The target was a bacterial protein of the MoaD/ThiS family, a group of small sulfur carriers with a ubiquitin-like fold.

Target sequence: MVKIKLYGRAKELVGKEELNLKIEGQITLEELTKRIAKDWGKISSREAQTILINGRNCIFMEGLQTQIKDSDLVEILPIISGG

Its site spanned a few strands, the loops and helices beside them, and the C-terminal tail. All structures and binding outcomes here were computed from predicted complexes, and none was measured.

Starting binder, a 94-residue miniprotein: SKKKDKSFLKLAKKIEKAMKKADSDKELKKAVKKLAKKKGVPLNSDEEVRITVVFIKSVYKDIKDASEKKKIKILNKQQENNKNLMILLMQLFV

This is the structural model for those sequences.
């Protein structure tokens, strides 16, 4: 199971603090974000998101093309104006 | 620039010190709240403090084993890609 932790506006949009997603093999981070909310693409294009893969910022990996495997922890941090 | 590089290295040292002092996420959260108040940084909710703590820990994970040159490179890339969170960290620690 991929564990997804949601903070701020991401948490408000999805209505949950934590999700678990069963995946087969690997999917891209981009595909993962589409699975958690149908409107995710519209919202992420308006506000910068910081996404951590096992505590590491995806900008030091392949960004949205980073492959996510089963047992990964994904943390989605919105900008701090989410109050 | 050399001024920007010095600020990044100061940020790195302050983050490392904070992570070494805090024995838990709760202690780090408390330290962040105290520092925000001291610096006049408006962290207005517990959620904003939680986000800040998670980001500090992520930055620490990236820099803790890096040379000074690599720390500057890492922090520069963070600034380019996560500007608002990096501005917040600079306000808190620098």
């Amino acid at each position: 199971m991929v564990k997804i932790k949601l903070y701020g506006r991401a948490k408000e949009l999805v209505g949950k603090e934590e999700l678990n997603l069963k995946i087969e093999g690997q999917i891209t981070l981009e595909e993962l974000t589409k699975r958690i909310a149908k409107d995710w693409g519209k919202i992420s294009s308006r506000e910068a998101q910081t996404i951590l893969i096992n505590g590491r910022n995806c900008i030091f990996m392949e960004g949205l093309q980073t492959q996510i495997k089963d047992s990964d922890l994904v943390e989605i941090l919105p900008i701090i104006s989410g109050g | 620039s050399k001024k920007k590089d010095k600020s990044f290295l100061k940020l790195a040292k302050k983050i490392e010190k904070a992570m070494k002092k805090a024995d838990s996420d709760k202690e780090l959260k408390k330290a962040v709240k105290k520092l925000a108040k001291k610096k006049g940084v408006p962290l207005n909710s517990d959620e904003e403090v939680r986000i800040t703590v998670v980001f500090i820990k992520s930055v620490y994970k990236d820099i803790k084993d890096a040379s000074e040159k690599k720390k500057i490179k890492i922090l520069n890339k963070q600034q380019e890609n996560n500007k608002n969170l990096m501005i917040l960290l600079m306000q808190l620690f620098v």

The binder's third helix lay along the target's Tyr7, Leu52 and Leu77, its fourth met Ile59 and Phe60, and its fifth reached Ile80. Each variant was made from the running best, initially this design, and compared with it.

For the variant changing isoleucine 51 to leucine and asparagine 82 to serine, predicted binding deteriorated. In the third helix, Ile51 had packed against the target's Tyr7, Pro78 and Ile80, while the loop residue Asn82 had hydrogen-bonded to target Thr50. The variant could not be placed reliably, so either leucine's different branching or serine's shorter reach might have been responsible.

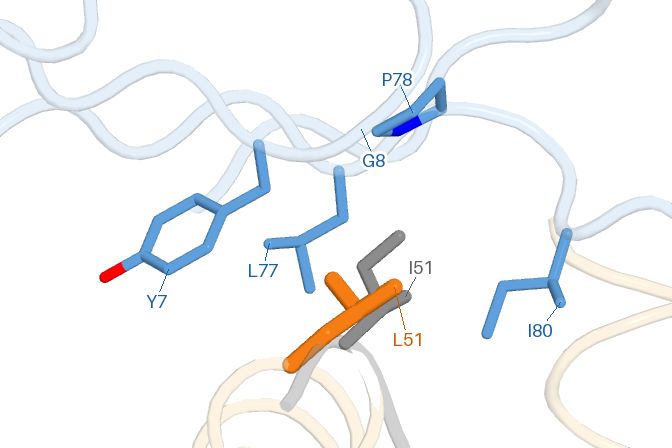
Isoleucine 51 to leucine near target Tyr7, Pro78 and Ile80, with the old side chain gray, the new one orange and target residues blue. These views use one predicted model apiece and draw its polar contacts as dashes; the text counts only contacts that most of the models share.

Changing isoleucine 51 to glutamine alone greatly decreased predicted affinity, and no dependable complex emerged. A polar amide probably suited this hydrophobic patch poorly, since burying it would cost its hydrogen bonds to water.

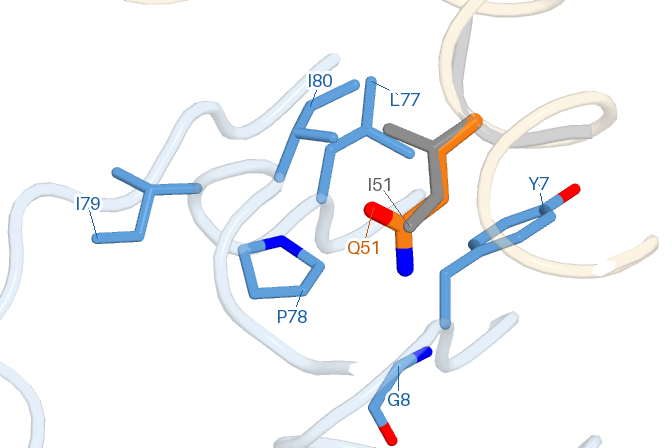
Isoleucine 51 to glutamine, overlaid on the earlier pose, near target Tyr7, Pro78 and Ile80.

After changing isoleucine 51 to valine and leucine 85 to phenylalanine, the binder was predicted to hold on more tightly. Val51 kept the target's Tyr7 and Pro78 but let go of Ile80. In the fifth helix, Leu85 had touched only Ile80, whereas the larger Phe85 also covered target Thr50 and Leu77. Binder Asn82 gained a hydrogen bond to target Asn57, although binder Arg50 lost its salt bridge to target Glu17. The smaller and larger side chains may have complemented each other, but neither was tested alone. Both were carried forward.

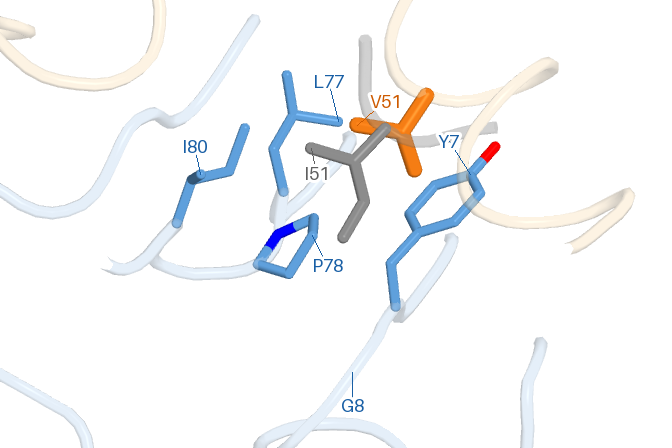
Isoleucine 51 to valine beside target Tyr7, Pro78 and Ile80.

Per the model, changing glutamate 47 to aspartate and isoleucine 74 to leucine lowered affinity. The binder's Glu47, in the third helix, had packed on the target's Tyr7, hydrogen-bonded to the Gly8 backbone and formed a salt bridge with Lys11. Aspartate, one carbon shorter, kept only the salt bridge. Leu74 in the fourth helix still met target Phe60, so lost reach at position 47 seemed the likelier cause.

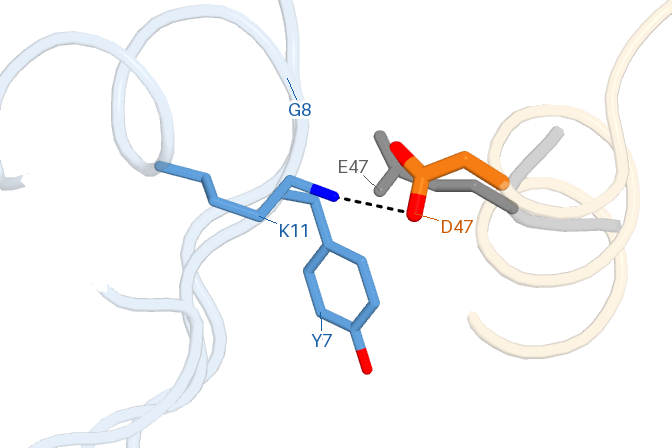
Glutamate 47 to aspartate beside target Tyr7, Gly8 and Lys11.

With glutamate 47 changed to alanine and valine 54 to methionine, predicted binding was sharply reduced and the pose became uncertain. Alanine lacked the carboxylate that had engaged the target's Gly8 and Lys11. Val54, further along the same helix, had only grazed target Tyr7, Leu52, Glu75 and Leu77, and methionine's effect there could not be separated out.

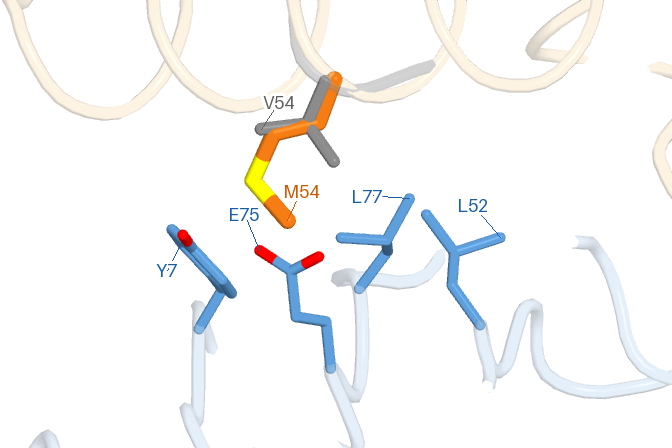
Valine 54 to methionine, overlaid on the earlier pose, near target Tyr7, Leu52, Glu75 and Leu77.

For the variant changing valine 54 to glutamate and phenylalanine 55 to tyrosine, computed binding deteriorated badly, with no reliable pose. Glu54 would have brought a negative charge close to the target's Glu75. Phe55 had packed against target Thr50 and Leu77, where an added hydroxyl may have lacked room or a partner.

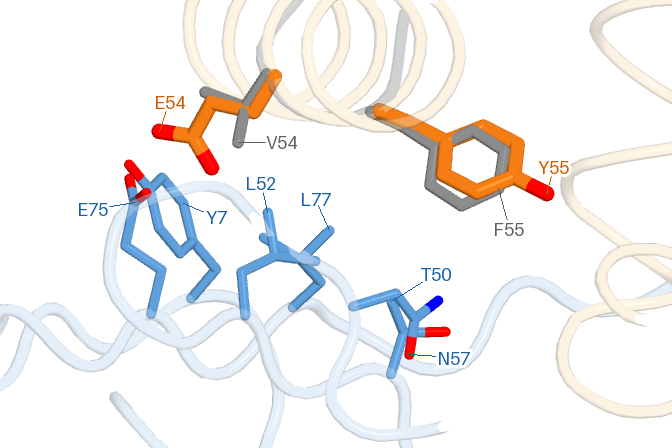
Valine 54 to glutamate and phenylalanine 55 to tyrosine, overlaid on the earlier pose, near target Thr50, Glu75 and Leu77.

Changing glutamate 47 to methionine in the binder greatly decreased its predicted affinity and left its placement unresolved. Methionine offered similar length but no carboxylate, so this single change suggested that the polar bonds to the target's Gly8 and Lys11 mattered, and that bulk could not replace them.

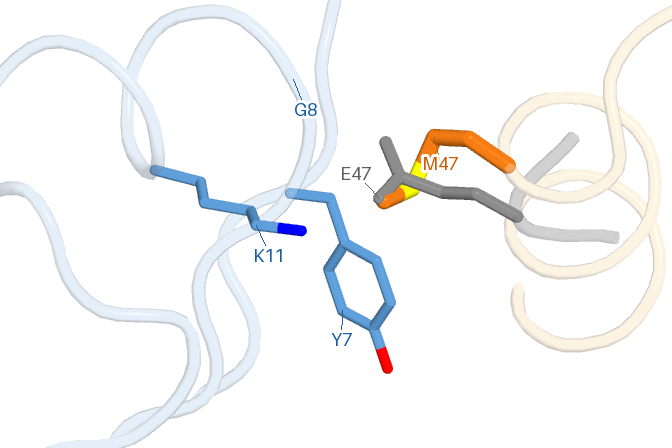
Glutamate 47 to methionine beside target Tyr7, Gly8 and Lys11.

After changing glutamate 47 to lysine and phenylalanine 85 to methionine, the binder was expected to hold on far more loosely. No trustworthy pose remained. Lysine would have faced the like charge of target Lys11, a plausible cause, though the ring covering target Thr50, Leu77 and Ile80 was removed too.

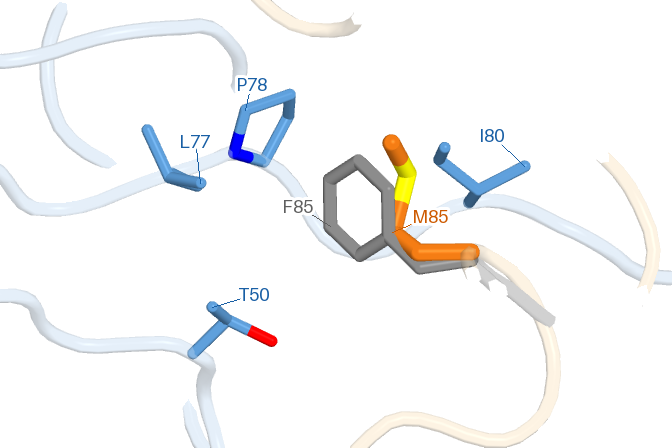
Phenylalanine 85 to methionine, overlaid on the earlier pose, near target Thr50, Leu77 and Ile80.

Per the model, changing asparagine 81 to histidine boosted affinity. Both residues packed against the target's Ile59 from the fourth helix, so the contacts did not explain the gain. The flat ring may have covered that hydrophobic side chain better. His81 joined the running best.

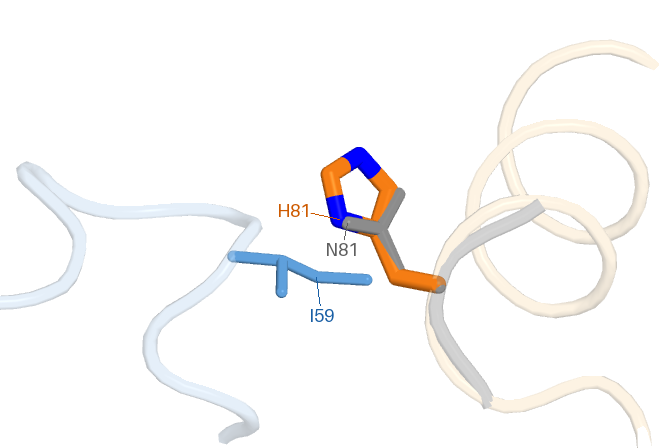
Asparagine 81 to histidine beside target Ile59.

With histidine 81 changed to valine, predicted binding was greatly reduced. Valine still touched the target's Ile59, but the neighboring binder Asn82 lost its hydrogen bond to target Asn57. Hydrophobicity alone was apparently insufficient, and branching close to the backbone may have disturbed the end of the helix.

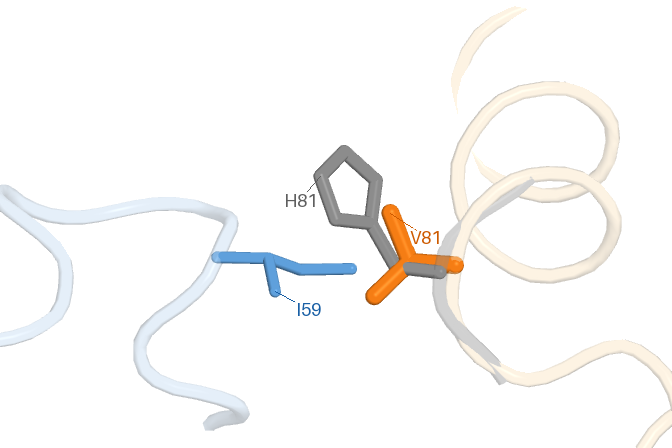
Histidine 81 to valine beside target Ile59.

For the variant changing lysine 61 to serine, binding probably persisted about unchanged. From the third helix, Lys61 had hydrogen-bonded to the target's Asn54 backbone and packed against Arg56, while serine merely brushed Gly55. Those contacts seemed to add little net benefit. The running best kept lysine.

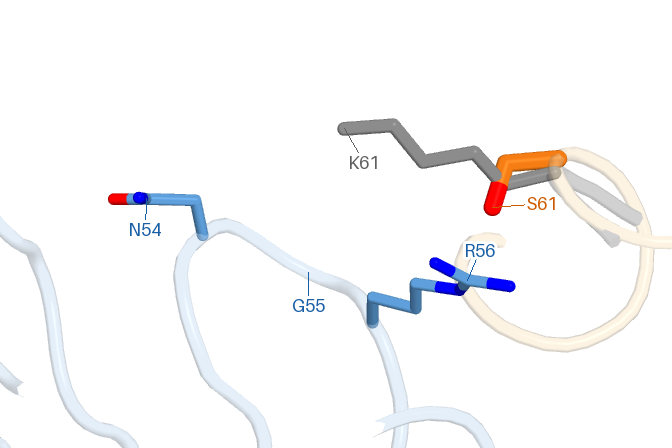
Lysine 61 to serine near target Asn54, Gly55 and Arg56.

Changing isoleucine 74 to arginine and lysine 77 to arginine greatly decreased predicted affinity, leaving no credible pose. Both original residues had packed on the target's Phe60, and Lys77 had also packed on Ile59 and hydrogen-bonded to its backbone. Two bulky charged groups may have crowded this hydrophobic pair, though their separate effects were unknown.

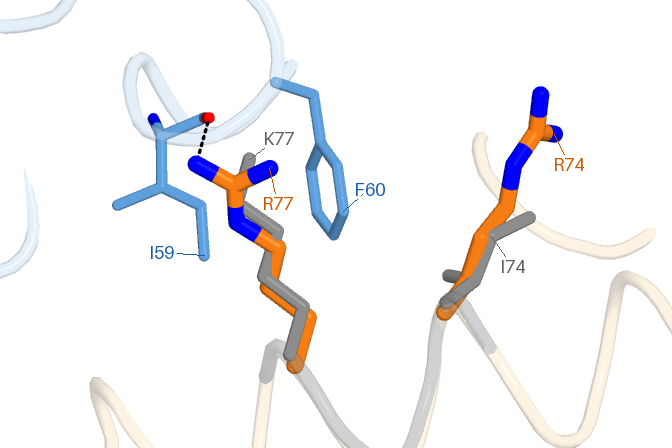
Isoleucine 74 to arginine and lysine 77 to arginine near target Ile59 and Phe60.

After changing valine 54 to leucine, the binder was predicted to hold on more tightly than the running best. Valine had by then rested on the target's Leu77, whereas leucine reached Tyr7 and Glu75. Binder Val51 picked up contact with Leu77 as Phe55 lost it. The extra carbon probably filled a loosely packed space over the strands, and Leu54 was carried forward.

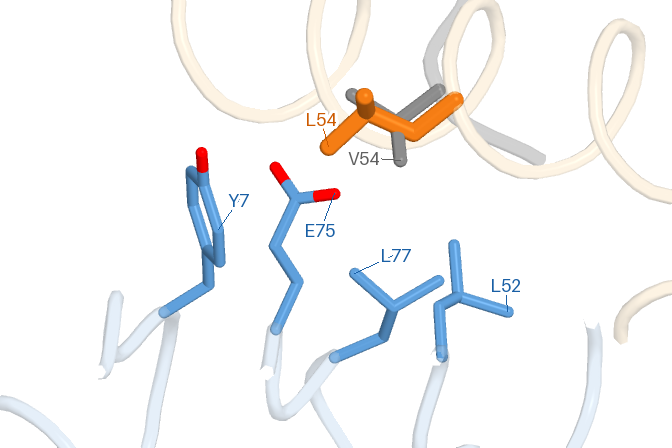
Valine 54 to leucine among target Tyr7, Leu52, Glu75 and Leu77.

Per the model, changing aspartate 62 to glutamate and asparagine 84 to glycine boosted affinity. In the third helix, Glu62 kept the salt bridge to the target's Arg56 and the contact with Phe60, and added packing against Arg56. In the fifth, Asn84 had packed on target Ile80 and bonded to its backbone, while Gly84 instead used its own backbone to hydrogen-bond to the target's Glu47. Binder Gln78 lost a bond to target Asn57. Longer reach at 62 or a closer approach at 84 could have helped, and both changes were kept.

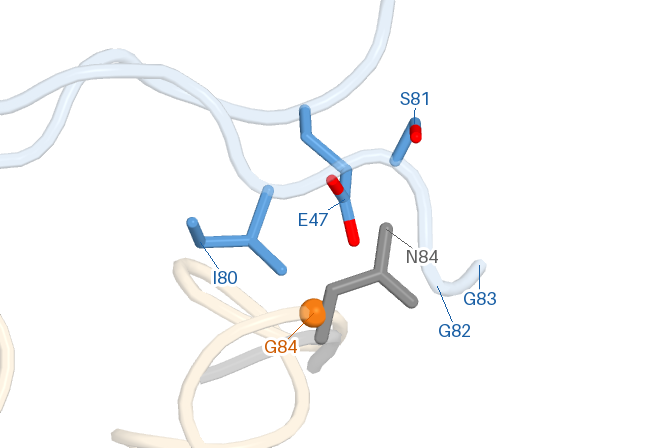
Asparagine 84 to glycine near target Glu47, Ile80 and Gly82.

With lysine 26 changed to glutamate, binding was presumably maintained. Neither residue made lasting contact with the target from the second helix, which likely explained why reversing the charge mattered little. The change was not kept.

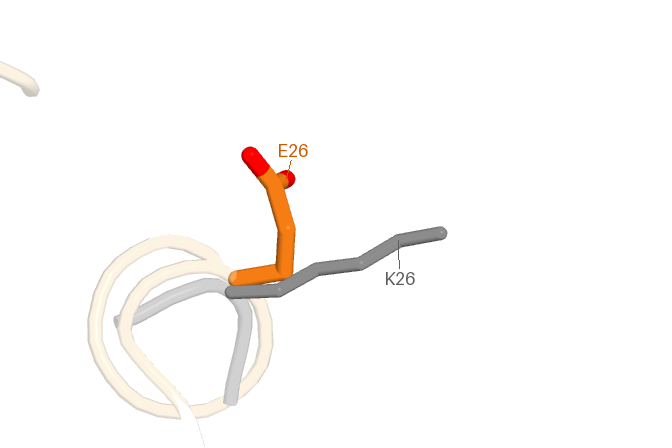
Lysine 26 to glutamate, with no target residue close enough to draw.

For the variant changing lysine 34 to arginine and aspartate 65 to glycine, predicted binding stayed about the same. These positions, in the second helix and a loop, were outside the interface before and after. The running best stood.

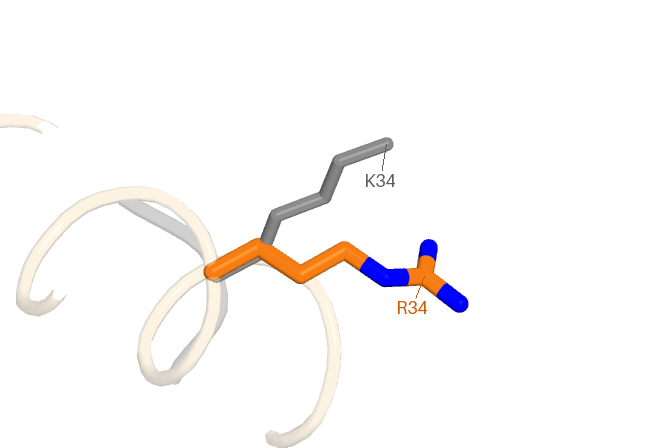
Lysine 34 to arginine, with no target residue close enough to draw.

Changing glutamate 62 to aspartate and phenylalanine 85 to valine left predicted affinity roughly unchanged. Asp62 still paired with the target's Arg56 and touched Phe60. Val85 retained only target Ile80, but binder Phe55 gained contacts with Leu77 and Ile80, perhaps compensating for the missing ring. The hydrogen bond to target Asn57 passed from binder Asn82 to Gln78. Neither change was adopted.

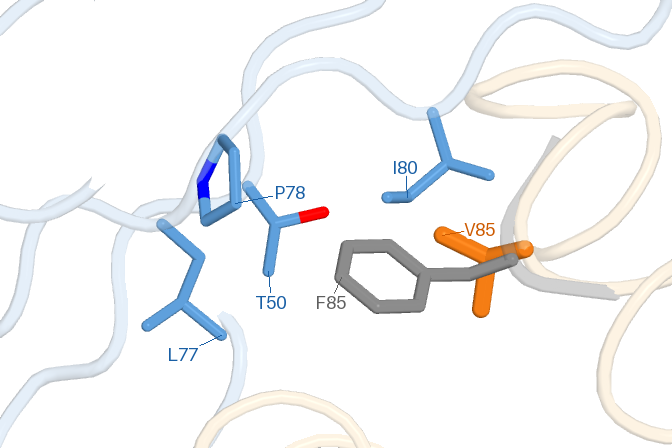
Phenylalanine 85 to valine near target Thr50, Leu77 and Ile80.

The best design overall carried Val51, Leu54, Glu62, His81, Gly84 and Phe85. It was predicted to bind far better than the start, with a confidently modelled interface.

Final binder: SKKKDKSFLKLAKKIEKAMKKADSDKELKKAVKKLAKKKGVPLNSDEEVRVTVLFIKSVYKEIKDASEKKKIKILNKQQEHNKGFMILLMQLFV

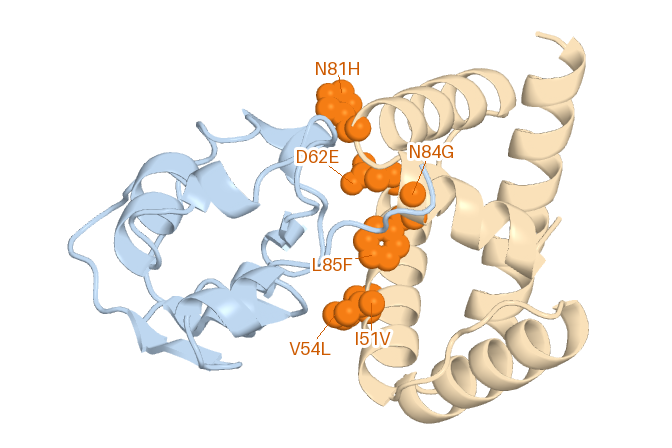
The final complex, with the target pale blue, the binder pale orange and side chains that differ from the start as orange spheres.

The predictions favored glutamate at binder position 47, long enough to reach both the target's Gly8 backbone and Lys11. They favored hydrophobic coverage of target Tyr7, Thr50, Leu77, Pro78 and Ile80, supplied by binder Val51, Leu54, Phe55 and Phe85, with some latitude in size at 85. Around target Ile59 and Phe60, the preferred arrangement was binder Ile74, Lys77 and His81. An acidic residue at 62 paired with target Arg56, and binder Asn82 and the Gly84 backbone bonded to target Thr50 and Glu47, respectively. Binder positions 26, 34, 61 and 65 appeared tolerant. The predictions argued against losing the carboxylate at 47, a polar side chain at 51 and valine at 81. Less certainly, because these changes came in pairs, they also disfavored aspartate at 47, glutamate at 54 with tyrosine at 55, and arginines at 74 and 77.